Mutations in a nanobody modelled against an integration host factor-like domain

A glutamate on a target helix stood out in the modelled binding site, where the starting nanobody met it with two arginines, a tyrosine and a leucine. The target was the integration host factor-like helix-two turn-helix domain-containing protein from Zhihengliuella, possibly represented by just one domain. All structures and binding effects described here were computed, and only experiments could confirm them.

Target sequence: MVLKSLSDEDRAQARAKALRSRTRRAEIKESFRTGNISIGEVLDLAATDEAVGRLRVADLLEAVPGVGHVRAAALMERLGISANRRVRGLGRKQQAALKDHFS

Starting nanobody (VHH) sequence: DVQLQASGGGSVQAGGSLRLSCVASQNISGINVLGWYRQVPGSQRERVALIVFDVTAYAGSVEGRFTISRDNAKNSIYLQMNNLKPEDSAVYYCRAKQGKSYWGQGTQVTVSS

Predicted complex (target, then binder):
């Protein structure tokens, strides 16, 4: 029998996980912005980590110096990536196109 | 500047295991991007395993067989390599990135069938 209600410990764990997820996305985005990691490394991390996978593609692109909302949206349109797409939701062709763009 | 010393390579039969070590000259607790790469002569260096903060990722060809880890107290990065295959034969390089990339000198892994 699995308990239906959450314990206080379960609720605290959920909040801690949410904070870790937000912090992790910010850390990865900053690392990408500064060039510490490549687009290919972000994609690899997204394949194994749920928090990184939930990064919005638009937010990631807008982290690049000189790439604002307009340039990010234009790139996404050219590559057939919907405005609300998360990194985890990118297809193989879209991932390859992003890698080629940043290469 | 961070100096990295790689070791632990050697010759092993297919199916065997090796553990690579990479010791840093400085405290690595503040270095958030670490990795292991490998290179076969005539090919480009390829990423094998990556740590960014506390997130790890692996090349598909080694996933489930290789494990990257770090030990900040020992200023060390490790690659545990299990179920080795001849295709894993290469020079393995550790990497630490803190603005610039710093590379170990490489350690040879040779897996015979």
């Amino acid at each position: 029998m699995v308990l239906k209600s959450l314990s206080d410990e379960d609720r605290a764990q959920a909040r801690a996980k949410a904070l870790r997820s937000r912090t992790r996305r910010a850390e990865i985005k900053e690392s990408f912005r500064t060039g510490n990691i490549s687009i290919g490394e972000v994609l690899d991390l997204a394949a194994t980590d749920e928090a990184v996978g939930r990064l919005r593609v638009a937010d990631l692109l807008e982290a690049v110096p000189g790439v604002g909302h307009v340039r990010a949206a234009a790139l996404m349109e050219r590559l057939g990536i919907s405005a609300n797409r998360r990194v985890r939701g990118l297809g193989r062709k879209q991932q390859a196109a992003l890698k080629d763009h940043f290469s | 500047d961070v100096q990295l010393q790689a070791s632990g390579g050697g010759s092993v039969q297919a199916g065997g295991s090796l553990r690579l070590s990479c010791v840093a000259s400085q405290n690595i607790s503040g270095i958030n991007v670490l990795g292991w790469y490998r290179q076969v002569p005539g090919s480009q260096r390829e990423r094998v395993a990556l740590i960014v903060f506390d997130v790890t990722a692996y090349a598909g060809s080694v996933e489930g067989r290789f494990t990257i880890s770090r030990d900040n107290a020992k200023n060390s990065i490790y690659l545990q390599m299990n179920n080795l295959k001849p295709e894993d034969s290469a020079v393995y390089y550790c990497r630490a990135k803190q603005g610039k990339s710093y590379w170990g000198q490489g350690t040879q892994v040779t897996v015979s069938s």

Numbering ran sequentially along each chain, without an antibody numbering scheme. The glutamate, target E41, formed salt bridges with binder R47 (framework) and R95 (CDR3), a hydrogen bond with binder Y37, and a contact with binder L50. The binder's CDR2 lay across a helical surface that included hydrophobic I28 and L45 and charged R24, E27 and D44. CDR1 and CDR3 reached the target loop G35–I37. Each mutant was made from, and compared with, the working design, meaning the best one up to that point. All mutations were in the binder.

(1) L50→N + D54→N was predicted to be severely damaging. In CDR2, L50 had rested against target E41 and L45, and D54 had formed a salt bridge with target R24. The asparagines removed a hydrophobic side chain and a charge, and the mutant could not be placed reliably on the target. The two effects could not be separated, and the starting design was kept.

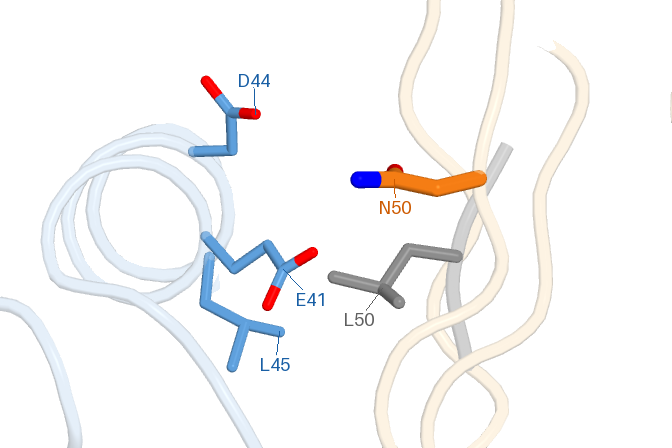
L50→N near target E41, D44 and L45, with the old side chain in gray, the new one in orange and target residues in blue. Each close-up shows one of several predicted models, with close polar atoms joined by dashes; a bond that most other predictions lack is treated as absent in the text.

(2) Q98→D came out ahead in the prediction and became the working design. In CDR3, Q98 had made no stable contact with the target, and the shorter, acidic D98 only grazed target N36. So little contact did not explain the gain, although an effect on the shape of the loop was possible.

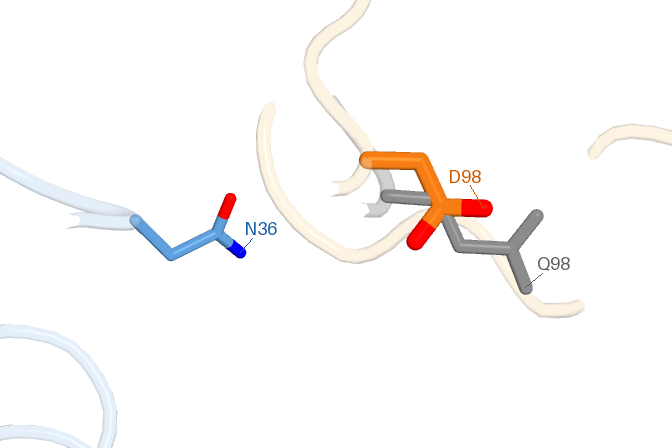
Q98→D beside target N36.

(3) With F53→Q + K97→G, computed binding went down sharply, and the pair was discarded. In CDR2, Q53 touched target E27 as F53 had, but without an aromatic ring. In CDR3, K97 had lain along target N36 and hydrogen-bonded to the backbone of G35 and N36, whereas G97 scarcely reached N36. Binder V33 and R95 gained contacts with N36, while binder V52 lost target I37. Either mutation could have caused the loss.

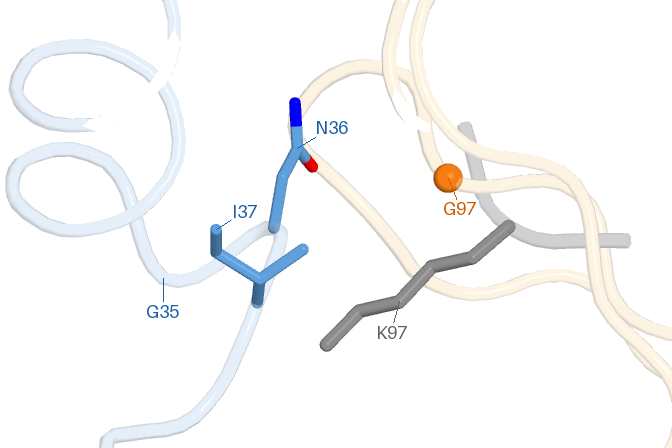
K97→G with the target loop residues G35, N36 and I37.

(4) T56→P gave a large predicted loss and was dropped. The backbone of T56, in CDR2, had hydrogen-bonded to target T48, and no dependable binding mode emerged for the mutant. Proline lacks an amide hydrogen and restricts the main chain, so it may have disrupted that bond or the local conformation.

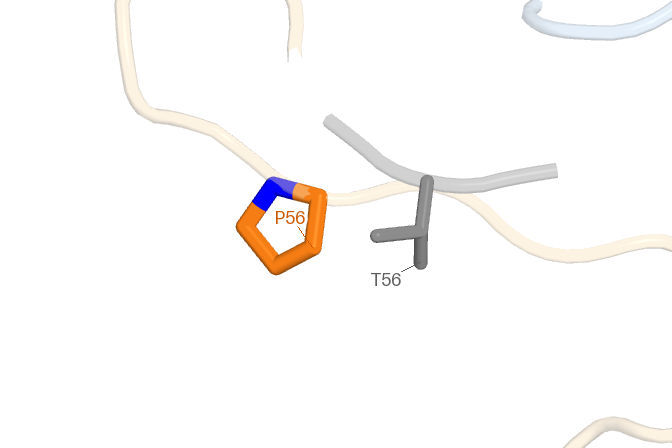
T56→P, with no target residue near enough to be drawn.

(5) L50→Q + F53→L came out far behind in the prediction and was not retained. L50 had contacted target E41 and L45, and F53 target E27, but the mutant's position on the target was uncertain. A polar group at 50 and the missing ring at 53 were both plausible causes.

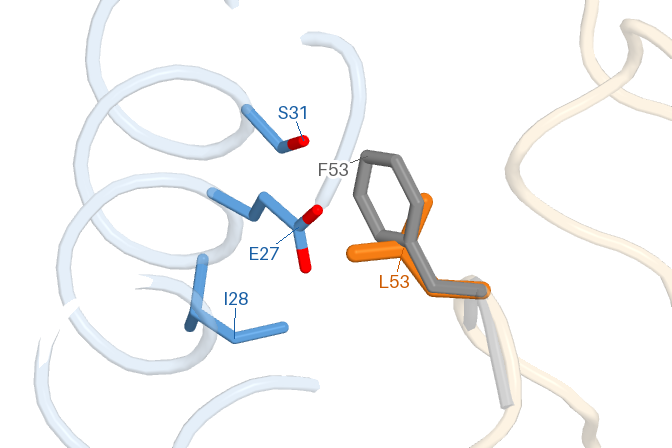
F53→L, with the mutant laid onto the earlier design's pose, near target E27, I28 and S31.

(6) L50→H + V55→T was predicted to be highly damaging, leaving the working design unchanged. V55, in CDR2, had fitted among target R24, L45 and D49, so both original side chains had touched L45. No reliable complex was obtained. Making both more polar probably suited that leucine poorly, though neither mutation could be singled out.

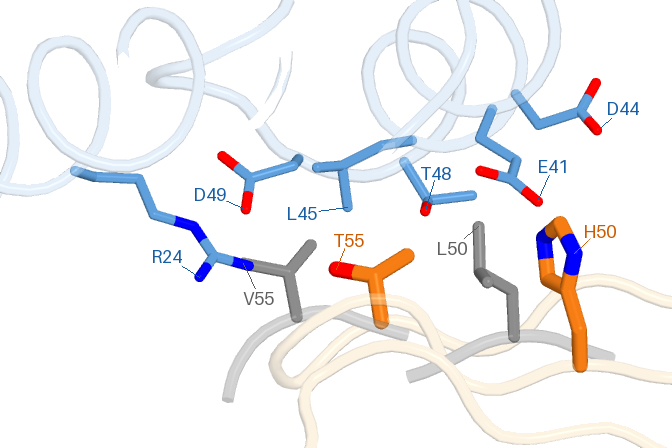
V55→T and L50→H among target R24, E41, D44, L45, T48 and D49.

(7) Computed binding went up with D54→S + S101→A, and both mutations entered the working design. The small, neutral S54 gave up the salt bridge and only brushed target R24. Position 101, in CDR3, had no stable target contact as either serine or alanine. Binder V33 gained contact with target N36 as K97 ceased to rest against it. These changes offered no clear explanation for the improvement.

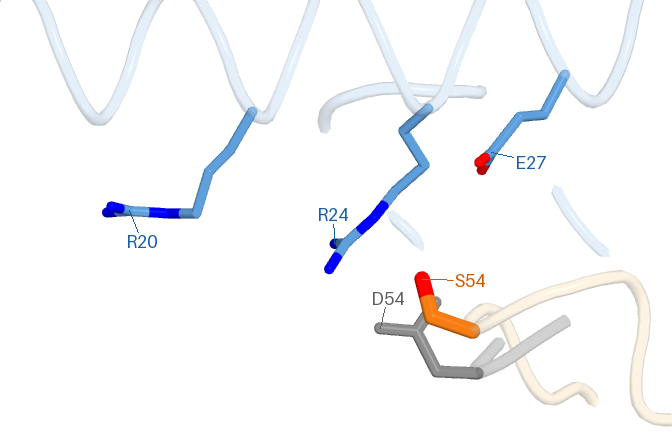
D54→S near target R20, R24 and E27.

(8) F53→M produced a large predicted loss and was set aside. M53 still touched target E27, binder S54 gained hydrogen bonds to E27, and binder V55 reached target I28. The contacts alone therefore did not account for the result. Together with the earlier glutamine and leucine mutants, it suggested that a flat, rigid ring suited this position better than a flexible chain.

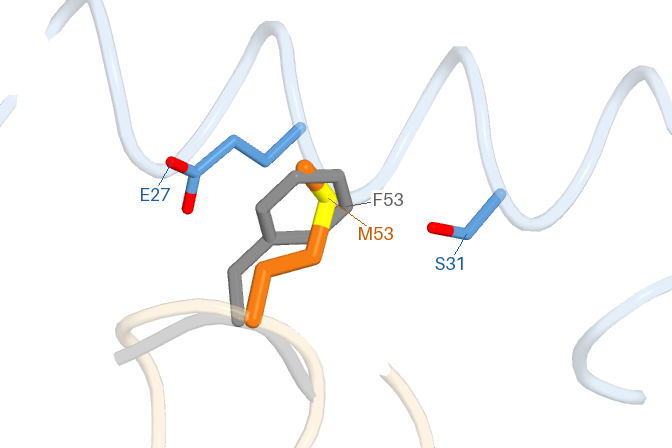
F53→M beside target E27 and S31.

(9) For K97→F, computed binding fell steeply, and lysine was kept. K97 had hydrogen-bonded to the backbone of target G35, and the mutant found no convincing position on the target. Neither phenylalanine nor the glycine tried earlier has a side-chain hydrogen-bond donor, which suggested that this loop favored a long side chain able to reach a backbone carbonyl.

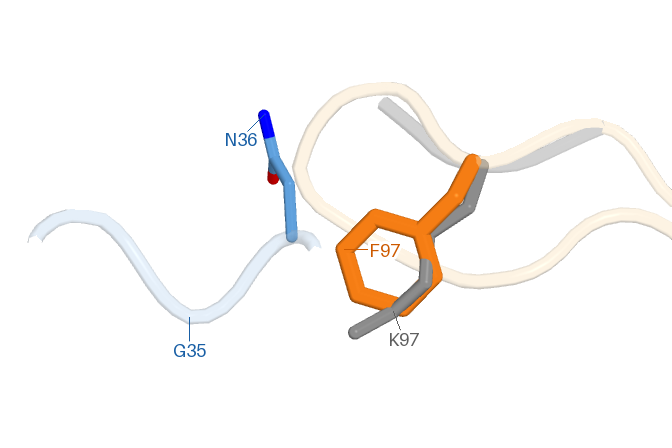
K97→F next to target G35 and N36.

(10) V33→I + T56→M came out well behind in the prediction, by a large margin, and was rejected. In CDR1, I33 kept valine's contacts with target N36 and I37, and M56 kept the backbone hydrogen bond to target T48. Binder K97 gained contact with N36, including a hydrogen bond to its backbone. Both new side chains were larger, but the contacts did not reveal the cause.

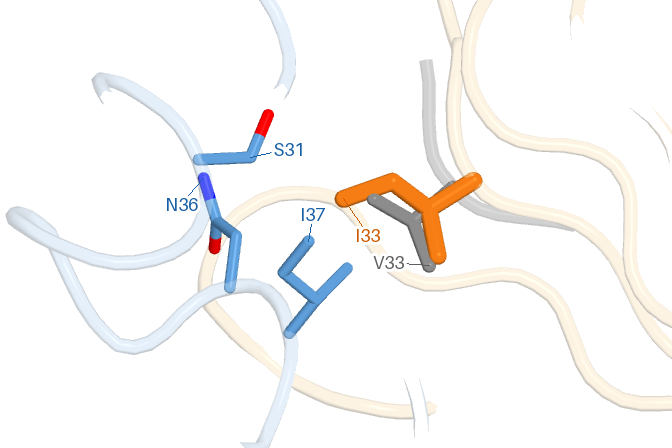
V33→I near target S31, N36 and I37.

(11) L50→E was predicted to be very damaging and was not adopted. The leucine had lain against target E41 and L45, and the glutamate mutant could not be positioned with any certainty. Every polar replacement at 50 had now accompanied a large predicted loss, this one unaided, pointing to a need for a nonpolar side chain. Repulsion from target E41 may have added to the cost here.

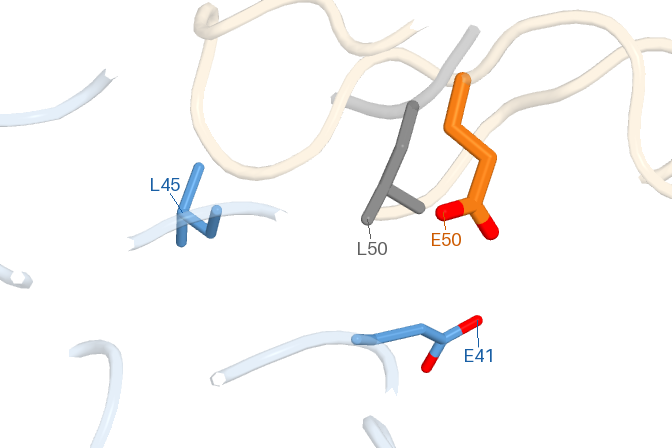
L50→E beside target E41 and L45.

(12) G99→L gave a predicted loss, so glycine stayed. The backbone of G99, in CDR3, had hydrogen-bonded to target N36, whereas L99 made only marginal contact with it. Glycine can adopt backbone angles unfavorable to other residues, and the bond may have depended on that freedom.

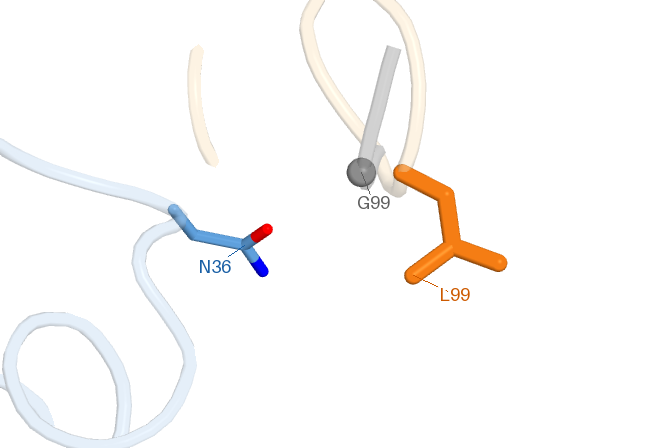
G99→L next to target N36.

(13) With V33→I alone, computed binding went down steeply, and valine was retained. I33 again contacted target N36 and I37, while binder S54 gained a hydrogen bond to target R24 and binder K97 settled against N36. The extra carbon may have fitted poorly against the loop, though the contacts did not show this. This mutation was sufficient for a loss like that of mutant 10, leaving the effect of T56→M unknown.

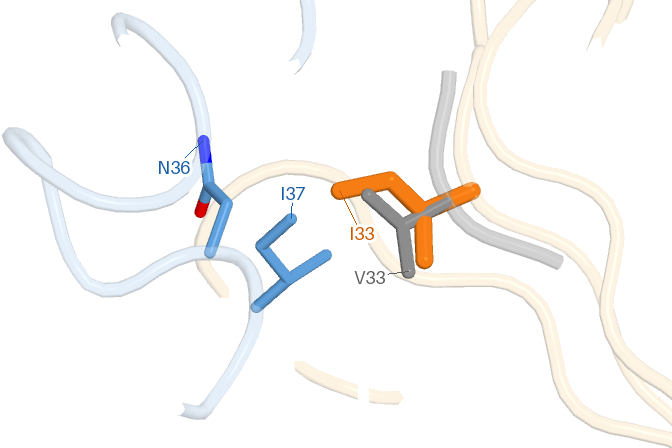
V33→I beside target N36 and I37.

(14) The reversion S54→D was predicted to be tolerated, with essentially no change, and S54 remained. The salt bridge with target R24 returned and binder K97 gained contact with target N36, but binder V33 lost N36 and binder V55 lost target V52. The bridge apparently offered little net benefit, perhaps because charged groups pay to shed water. By inference, the gain in mutant 7 owed more to S101→A.

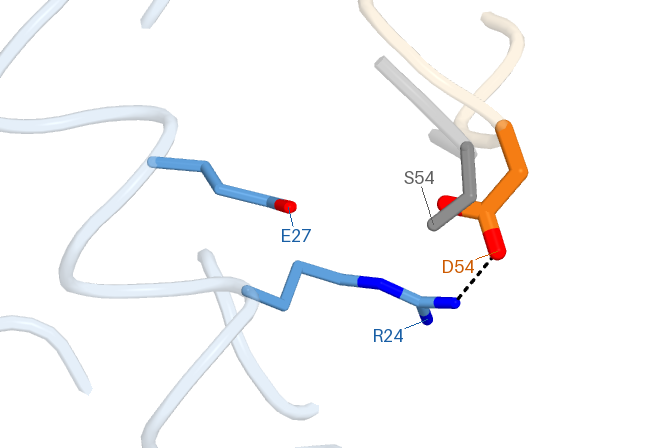
S54→D near target R24 and E27.

(15) R95→K came out level in the prediction, and arginine was kept. R95 had formed a salt bridge with target E41, which the shorter lysine hardly reached, and binder K97 gained contact with target N36. This bridge also seemed dispensable, possibly because binder R47 offered E41 another positive partner.

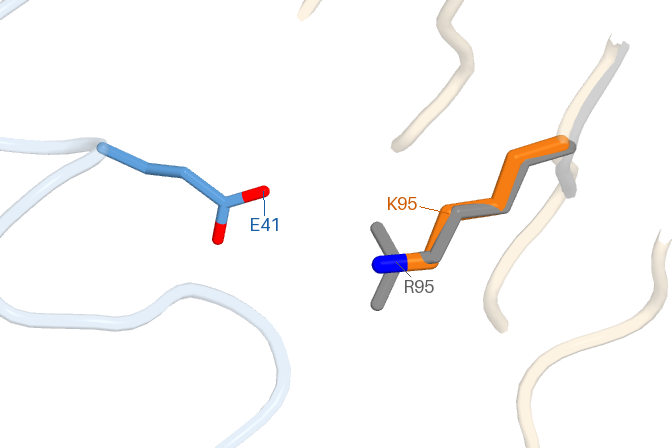
R95→K next to target E41.

(16) F53→Y + A57→T was predicted to be advantageous and became the working design. Y53 preserved an aromatic ring against target E27. In CDR2, T57 kept alanine's contacts with target D44 and L45 and added a hydrogen bond to the D44 backbone. Binder K97 gained contact with target N36, while binder L50 lost target L45 and binder R95 lost its bridge to target E41. The new hydrogen bond was a plausible contributor, but neither mutation was tested alone.

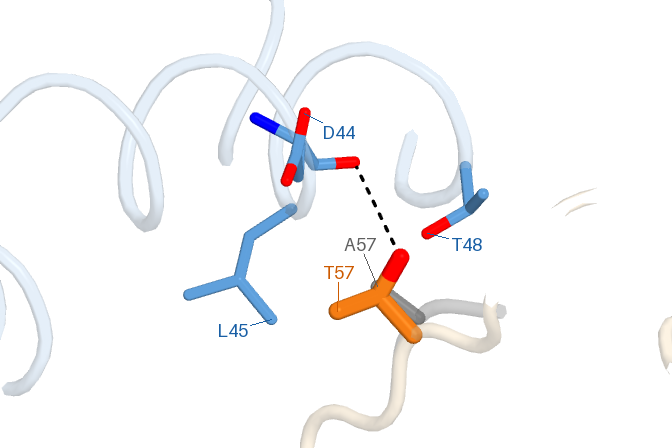
A57→T among target D44, L45 and T48.

Mutant 16 was the best design overall, carrying F53→Y + D54→S + A57→T + Q98→D + S101→A. It showed a large predicted gain over the starting nanobody, and its interface was modelled with confidence.

Final sequence: DVQLQASGGGSVQAGGSLRLSCVASQNISGINVLGWYRQVPGSQRERVALIVYSVTTYAGSVEGRFTISRDNAKNSIYLQMNNLKPEDSAVYYCRAKDGKAYWGQGTQVTVSS

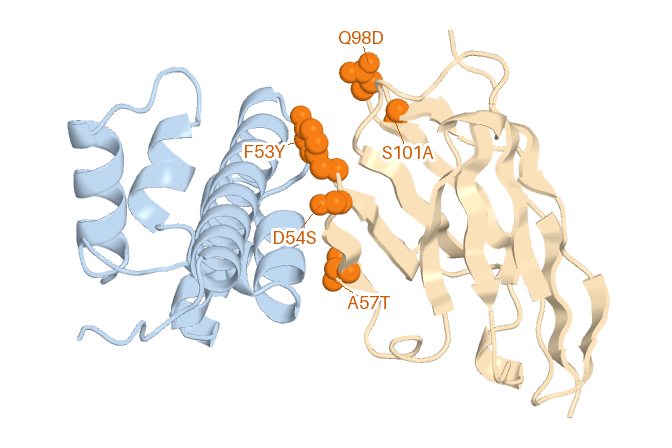
The final complex, with the target in pale blue, the binder in pale orange and side chains that differ from the start as orange spheres.

The predictions favored a binder that covered the target helices with a largely nonpolar CDR2: L50 against target E41, V52 against target I28, I37 and L45, and V55 beside target L45. They also favored an aromatic residue at binder 53, facing target E27, and a backbone at 56 able to bond to target T48. Threonine at 57 added a bond to target D44. Binder R47 paired with target E41 and D44 but was never varied, while the salt bridges from binder 54 and 95 appeared optional.

At the target's G35–I37 loop, the predictions favored compact valine at binder 33, hydrogen-bonding lysine at 97 and glycine at 99. D98 and probably A101 helped for reasons the contacts did not show. The changes to avoid, on these predictions, were polar or acidic residues at 50, loss of the ring at 53, proline at 56, loss of the lysine at 97, and added bulk at 33 or 99.